Q: What surface of the target does this binder cover?

A: A mostly helical face, with adjoining loops, of DNA-directed RNA polymerase subunit Rpo4 from Methanobacteriaceae. All structures and outcomes here are computed predictions, not measurements.

Q: The target sequence is: MIGKKVIETDPITVADVKTMLGGLSESYDLTYEQNLALDHATKFSKLEVESADKLVEELQEIVKKTQAIKIADVMPLDLADLRLIFAKERGSHKKEELEQVLEVVNKYRE

The starting 91-residue minibinder is: GEEEVREEVLGVVKALIAVMIEQSKLSEEEKEENYQRILEEMEKLADDVLEEVFSAMGEDASEEEIERRFELFILIGTSEALIQIKFIRQQ

The first trial is L72→R/I76→Y in binder helix 3, where L72 rests on target D81 and I76 on target L84 and I85. Would adopting it improve binding?

A: No, a predicted setback. R72 forms a salt bridge with D81 and touches target V74, while Y76 trades L84 for target K70. The bridge may not make up for altered nonpolar packing, but neither replacement is isolated.

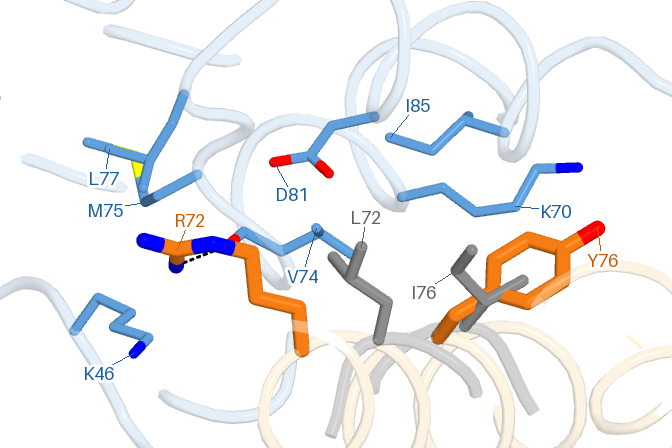
L72→R/I76→Y near target K70, V74, D81 and I85, with old side chains gray, new ones orange and target residues blue. Throughout, dashed lines are the polar contacts of just the one model drawn; the description keeps to bonds found in a majority of the models.

Q: Binder L16, in helix 1, touches target A37, and L72 meets target D81. Is L16→K/L72→Y better, worse or equivalent?

A: A far worse binder, by prediction, with no reliable placement on the target. Burying a charge or crowding in a ring could be responsible.

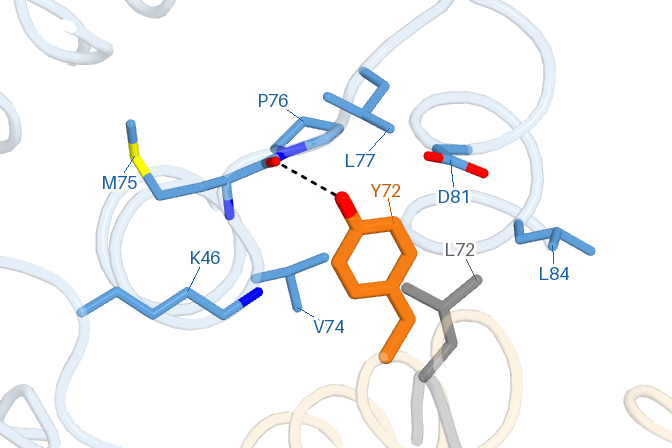
L72→Y near target V74, L77, D81 and L84.

Q: Binder E64, in helix 3, has no lasting target contact. Does binding go down with E64→A?

A: No, it is predicted to stay about level. Alanine makes no steady contact either, suggesting the position lies outside the interface.

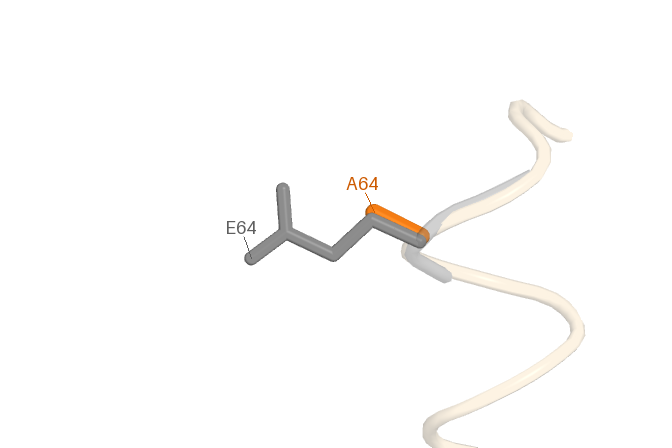
E64→A, with no target residue close enough to draw.

Q: In helix 3, L75 lies against target F44, K46 and V74, and I83 against target T66, I69 and K70. Tell me whether L75→I/I83→T affects binding.

A: It doesn't appear to in the model. I75 exchanges K46 for target D73, T83 lets go of K70, and salt bridges to target K46 and K88 disappear. Both branched side chains probably preserve enough packing.

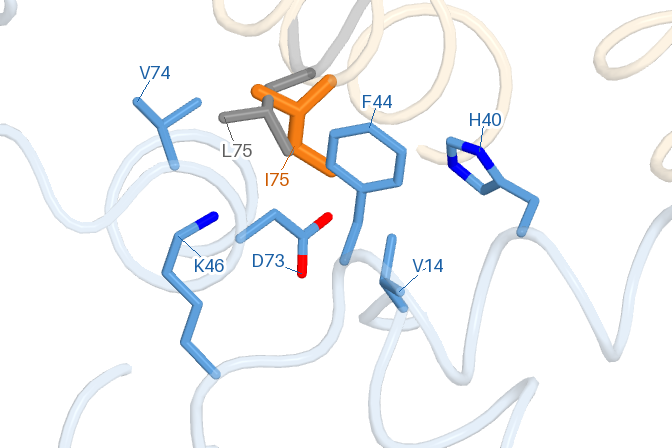
L75→I near target F44, K46, D73 and V74.

Q: On the same helix, R69 grazes target L84, while I76 covers L84 and I85. Is R69→Q/I76→N an improvement?

A: No, a large predicted regression, leaving no trustworthy pose. Polar asparagine may suit that hydrophobic patch poorly, though R69→Q could contribute.

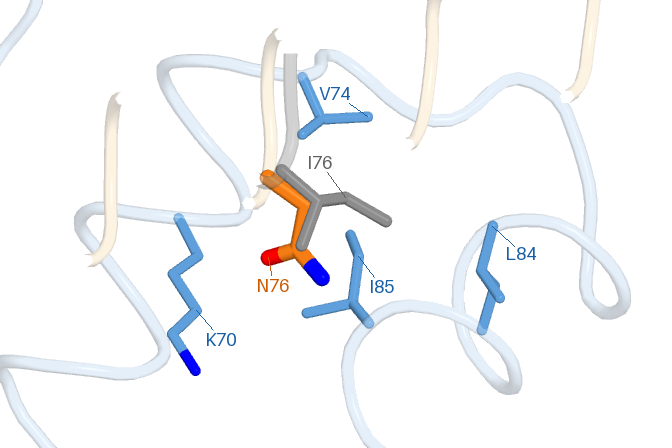
I76→N near target K70, V74, L84 and I85.

Q: R89, in the binder's tail, brushes target T9 and I12. Which binds more tightly, R89→Y or the best design so far?

A: Neither; the predictions look equivalent. Y89 settles on target I7 and binder Q90 on target V6, but these peripheral contacts seem to add little.

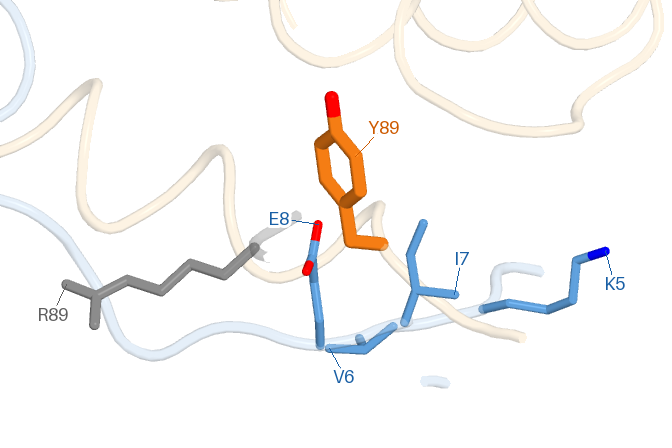
R89→Y near target V6 and I7, with the old binder overlaid on the new pose.

Q: In helix 2, D48 skims target K88, while E52 pairs with that lysine and touches target A87. Would switching to D48→N/E52→A help?

A: No, the model sees a lateral change. N48 leans on K88, and A52 just reaches target L84. The lost salt bridge appears dispensable, perhaps because water competes for those charges.

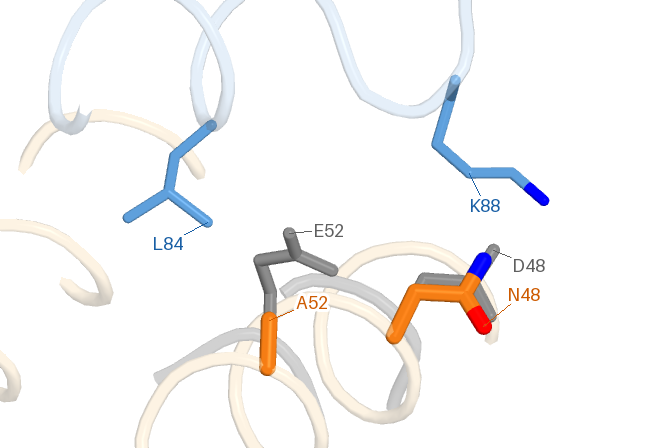
D48→N/E52→A near target L84 and K88, with the old binder overlaid on the new pose.

Q: N34, in helix 2, hydrogen-bonds to the backbone of target K5, and binder L75 meets target F44, K46 and V74. How does N34→V/L75→Y rate?

A: As a far worse binder in the prediction, with no dependable pose. Tyrosine may be too bulky where leucine and isoleucine fit, but its effect cannot be separated from valine's.

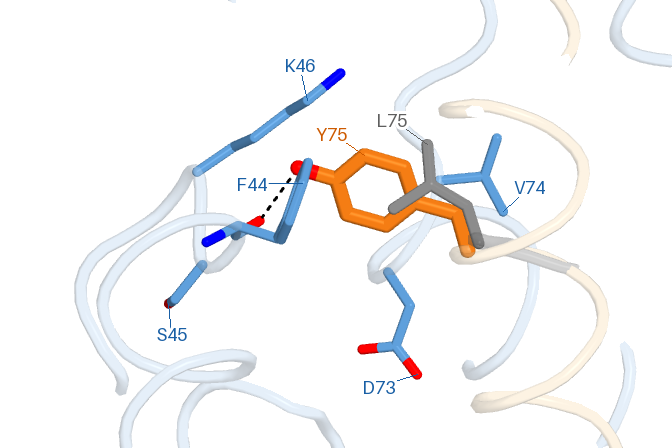
L75→Y near target F44, K46, D73 and V74.

Q: R37, also in helix 2, lightly touches target V6. Does R37→K lower binding?

A: No, predicted binding holds about level. Lysine keeps the charge without a steady contact, so that touch probably matters little.

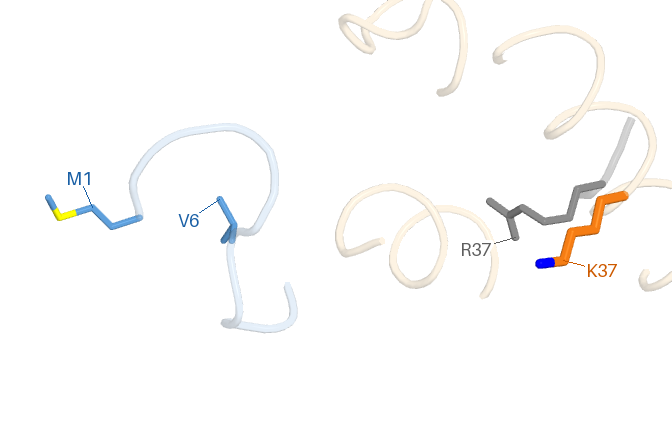
R37→K near target M1 and V6.

Q: In helix 3, E71 forms a salt bridge with target K46, and T78 rests on target H40 and hydrogen-bonds to it. Does E71→W/T78→Y affect binding?

A: It seems to: predicted binding weakens greatly, and no convincing pose remains. Either large ring might keep the helix from seating.

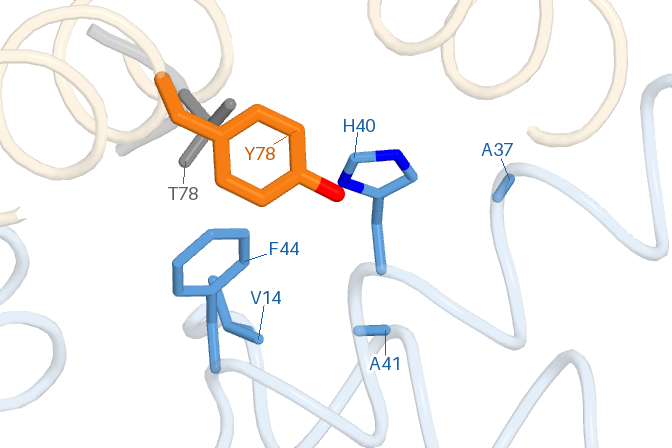
T78→Y near target A37, H40 and F44.

Q: The starting design is still the best so far, with N34 bonded to target K5's backbone and R37 grazing target V6. Is N34→R/R37→N an improvement?

A: Yes, a predicted improvement, and both replacements are carried forward. Neither new residue holds a steady target contact, so the contacts don't explain the gain. The K5 hydrogen bond seems unnecessary.

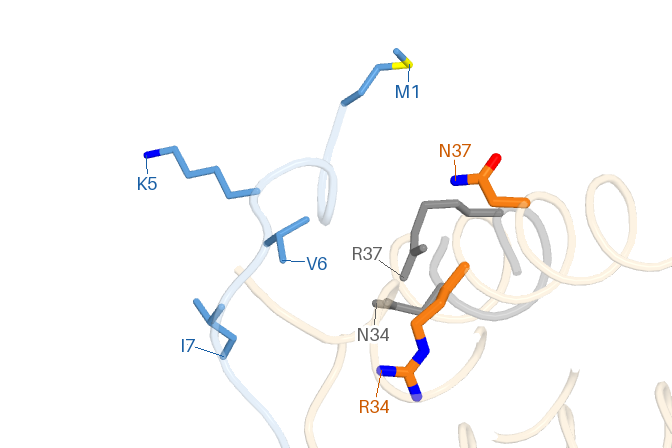
N34→R/R37→N near target K5, V6 and I7.

Q: I85, in helix 3, has no regular partner on the target. Which binds more tightly, I85→A or the best design so far?

A: Neither, as modelled. A85 also lacks a partner, which may explain the tolerance. Binder M20 gains a contact with target I12, without evident benefit.

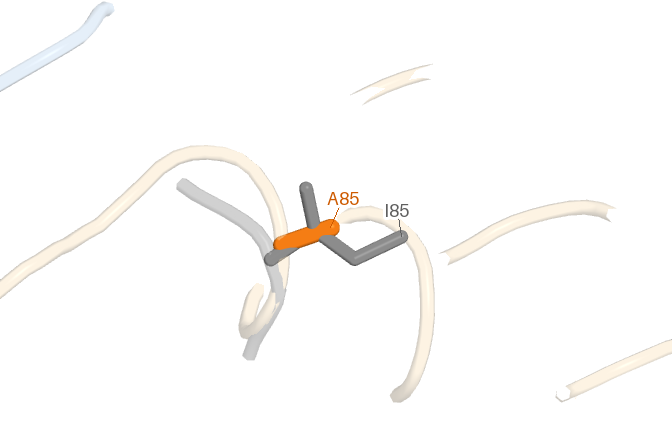
I85→A, with no target residue near enough to show.

Q: In the best design so far, tail residue F87 only grazes target V6. Would moving to F87→E improve matters?

A: No, a computed setback. E87 scarcely reaches target T66, although binder V53 and E71 gain contacts with target L84 and F44, respectively. F87 lies on target I12 and M20 in the starting model, so a charge may be unwelcome there, but its sparse contact here leaves that uncertain.

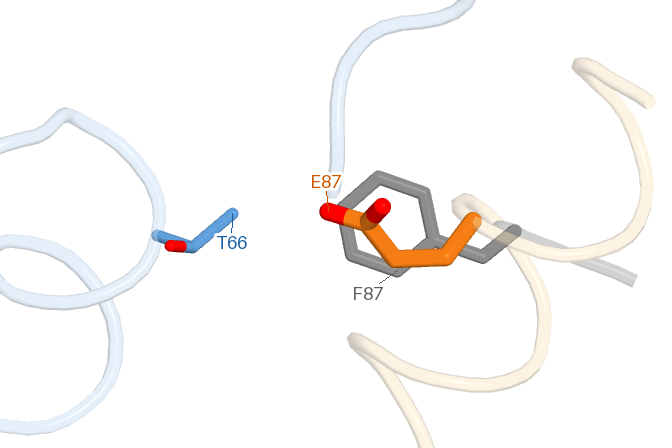
F87→E near target T66.

Q: Binder E52 now rests on target A87, and R89 has no stable contact. Is E52→R/R89→K better, worse or equivalent?

A: A better binder, by prediction, and both replacements stay. R52 lies along A87 and target K88, K89 brushes target E8, and binder M20 loses contact with target M20. Arginine's long side chain may pack well enough to offset repulsion from K88, but neither replacement can take sole credit.

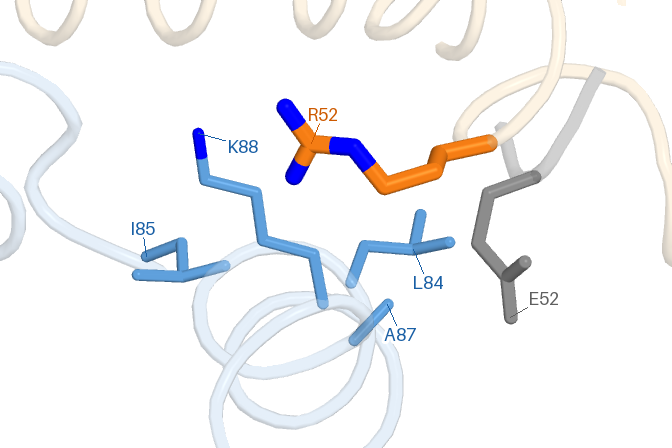
E52→R near target L84, A87 and K88.

Q: S24, in the loop after binder helix 1, has no consistent target contact. Does binding drop with S24→Y?

A: No, it is predicted to rise instead, and Y24 is kept. It settles against target I7, while binder D48 gains a salt bridge with target K88. The ring probably reaches nonpolar surface that serine cannot.

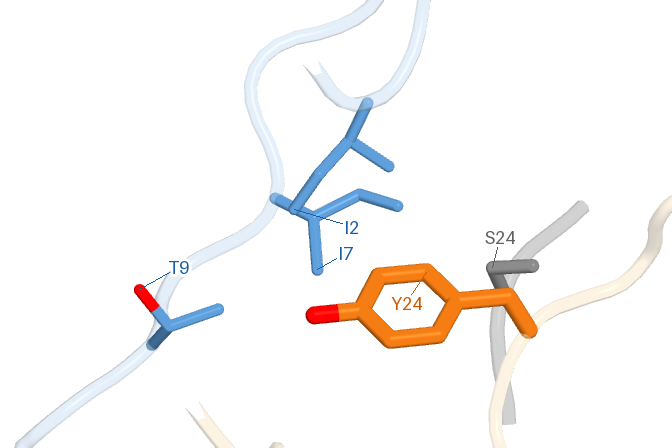
S24→Y near target I2, I7 and T9.

Q: Binder L72 sits against target D81, and T78 against target H40. Tell me whether L72→V/T78→V changes binding.

A: It doesn't appear to in the prediction, so the pair is not kept. V72 touches target L84 instead, and V78 stays on H40. Valine resembles threonine in shape, suggesting that size matters more than the hydroxyl at 78.

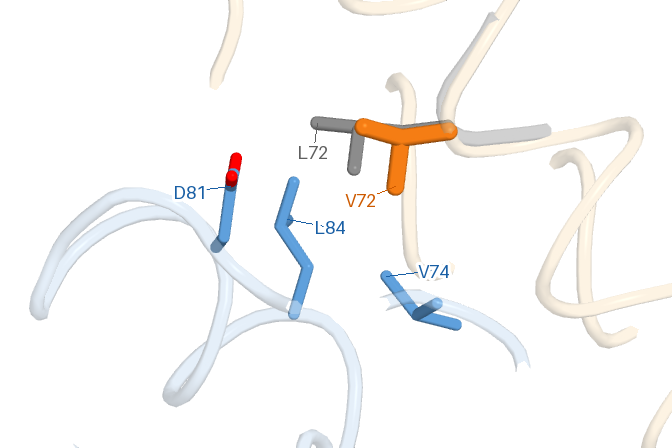
L72→V near target V74, D81 and L84.

Q: A15, in helix 1, nestles against target E33 and L36, and L72 still meets target D81. Does A15→T/L72→V represent an improvement?

A: No, a large predicted regression, and the pose shifts. T15 keeps both neighbours, while V72 meets target V74. Binder L16, R52 and E80 lose their packing against target V17, K88 and K70, respectively, though other contacts form. Since V72 is tolerated alongside V78, suspicion falls on threonine's extra bulk at 15, but that replacement is not isolated.

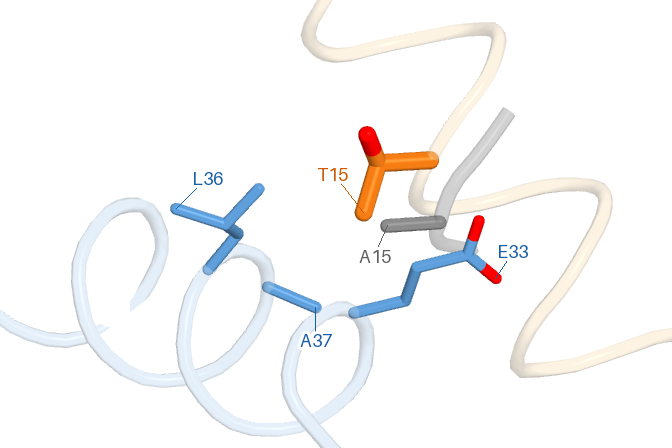
A15→T near target E33, L36 and A37.

Q: Which design is best overall?

A: The one carrying S24→Y/N34→R/R37→N/E52→R/R89→K. It is predicted to bind far better than the start, with a confidently modelled interface. Its sequence is: GEEEVREEVLGVVKALIAVMIEQYKLSEEEKEERYQNILEEMEKLADDVLERVFSAMGEDASEEEIERRFELFILIGTSEALIQIKFIKQQ

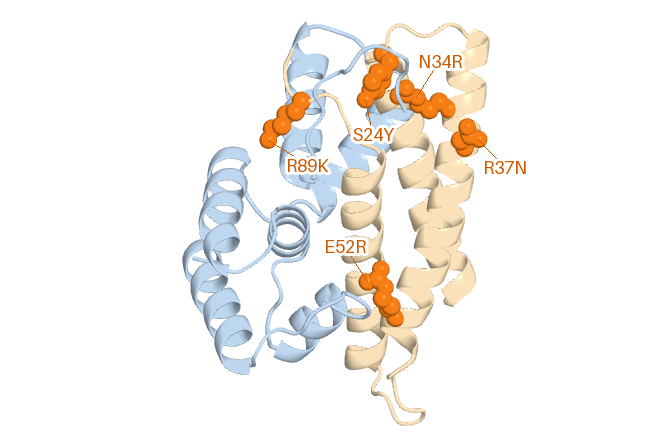
The final complex, with the target pale blue, the binder pale orange and side chains that differ from the start as orange spheres.

Q: What does this target want from a binder?

A: The predictions favor a closely fitted, mostly aliphatic face on helix 3. Binder I74 and L75 cover target F44, I76 covers target L84 and I85, L82 meets target V14 and V17, and I83 meets target T66 and I69. Polar residues complement that face: binder R68, E71 and E80 pair with target D81, K46 and K70, respectively, and S79 hydrogen-bonds to target D73. Helix 1 adds nonpolar V12, A15, L16 and V19. Several of these positions are never varied, so their roles rest on the modelled structure alone.

The predicted gains lie around that core. The clearest is tyrosine at binder position 24, against target I7. R52 with K89, and R34 with N37, are supported only as pairs.

The predictions favor keeping binder position 15 small, 16 and 76 hydrophobic, 72 and 75 aliphatic, and 78 compact. They argue against glutamate in place of F87, which lies on target I12 and M20 in the final model. With less certainty, because the replacements come in pairs, they also argue against lysine at 16, asparagine at 76, and large rings at 71, 72, 75, 76 or 78.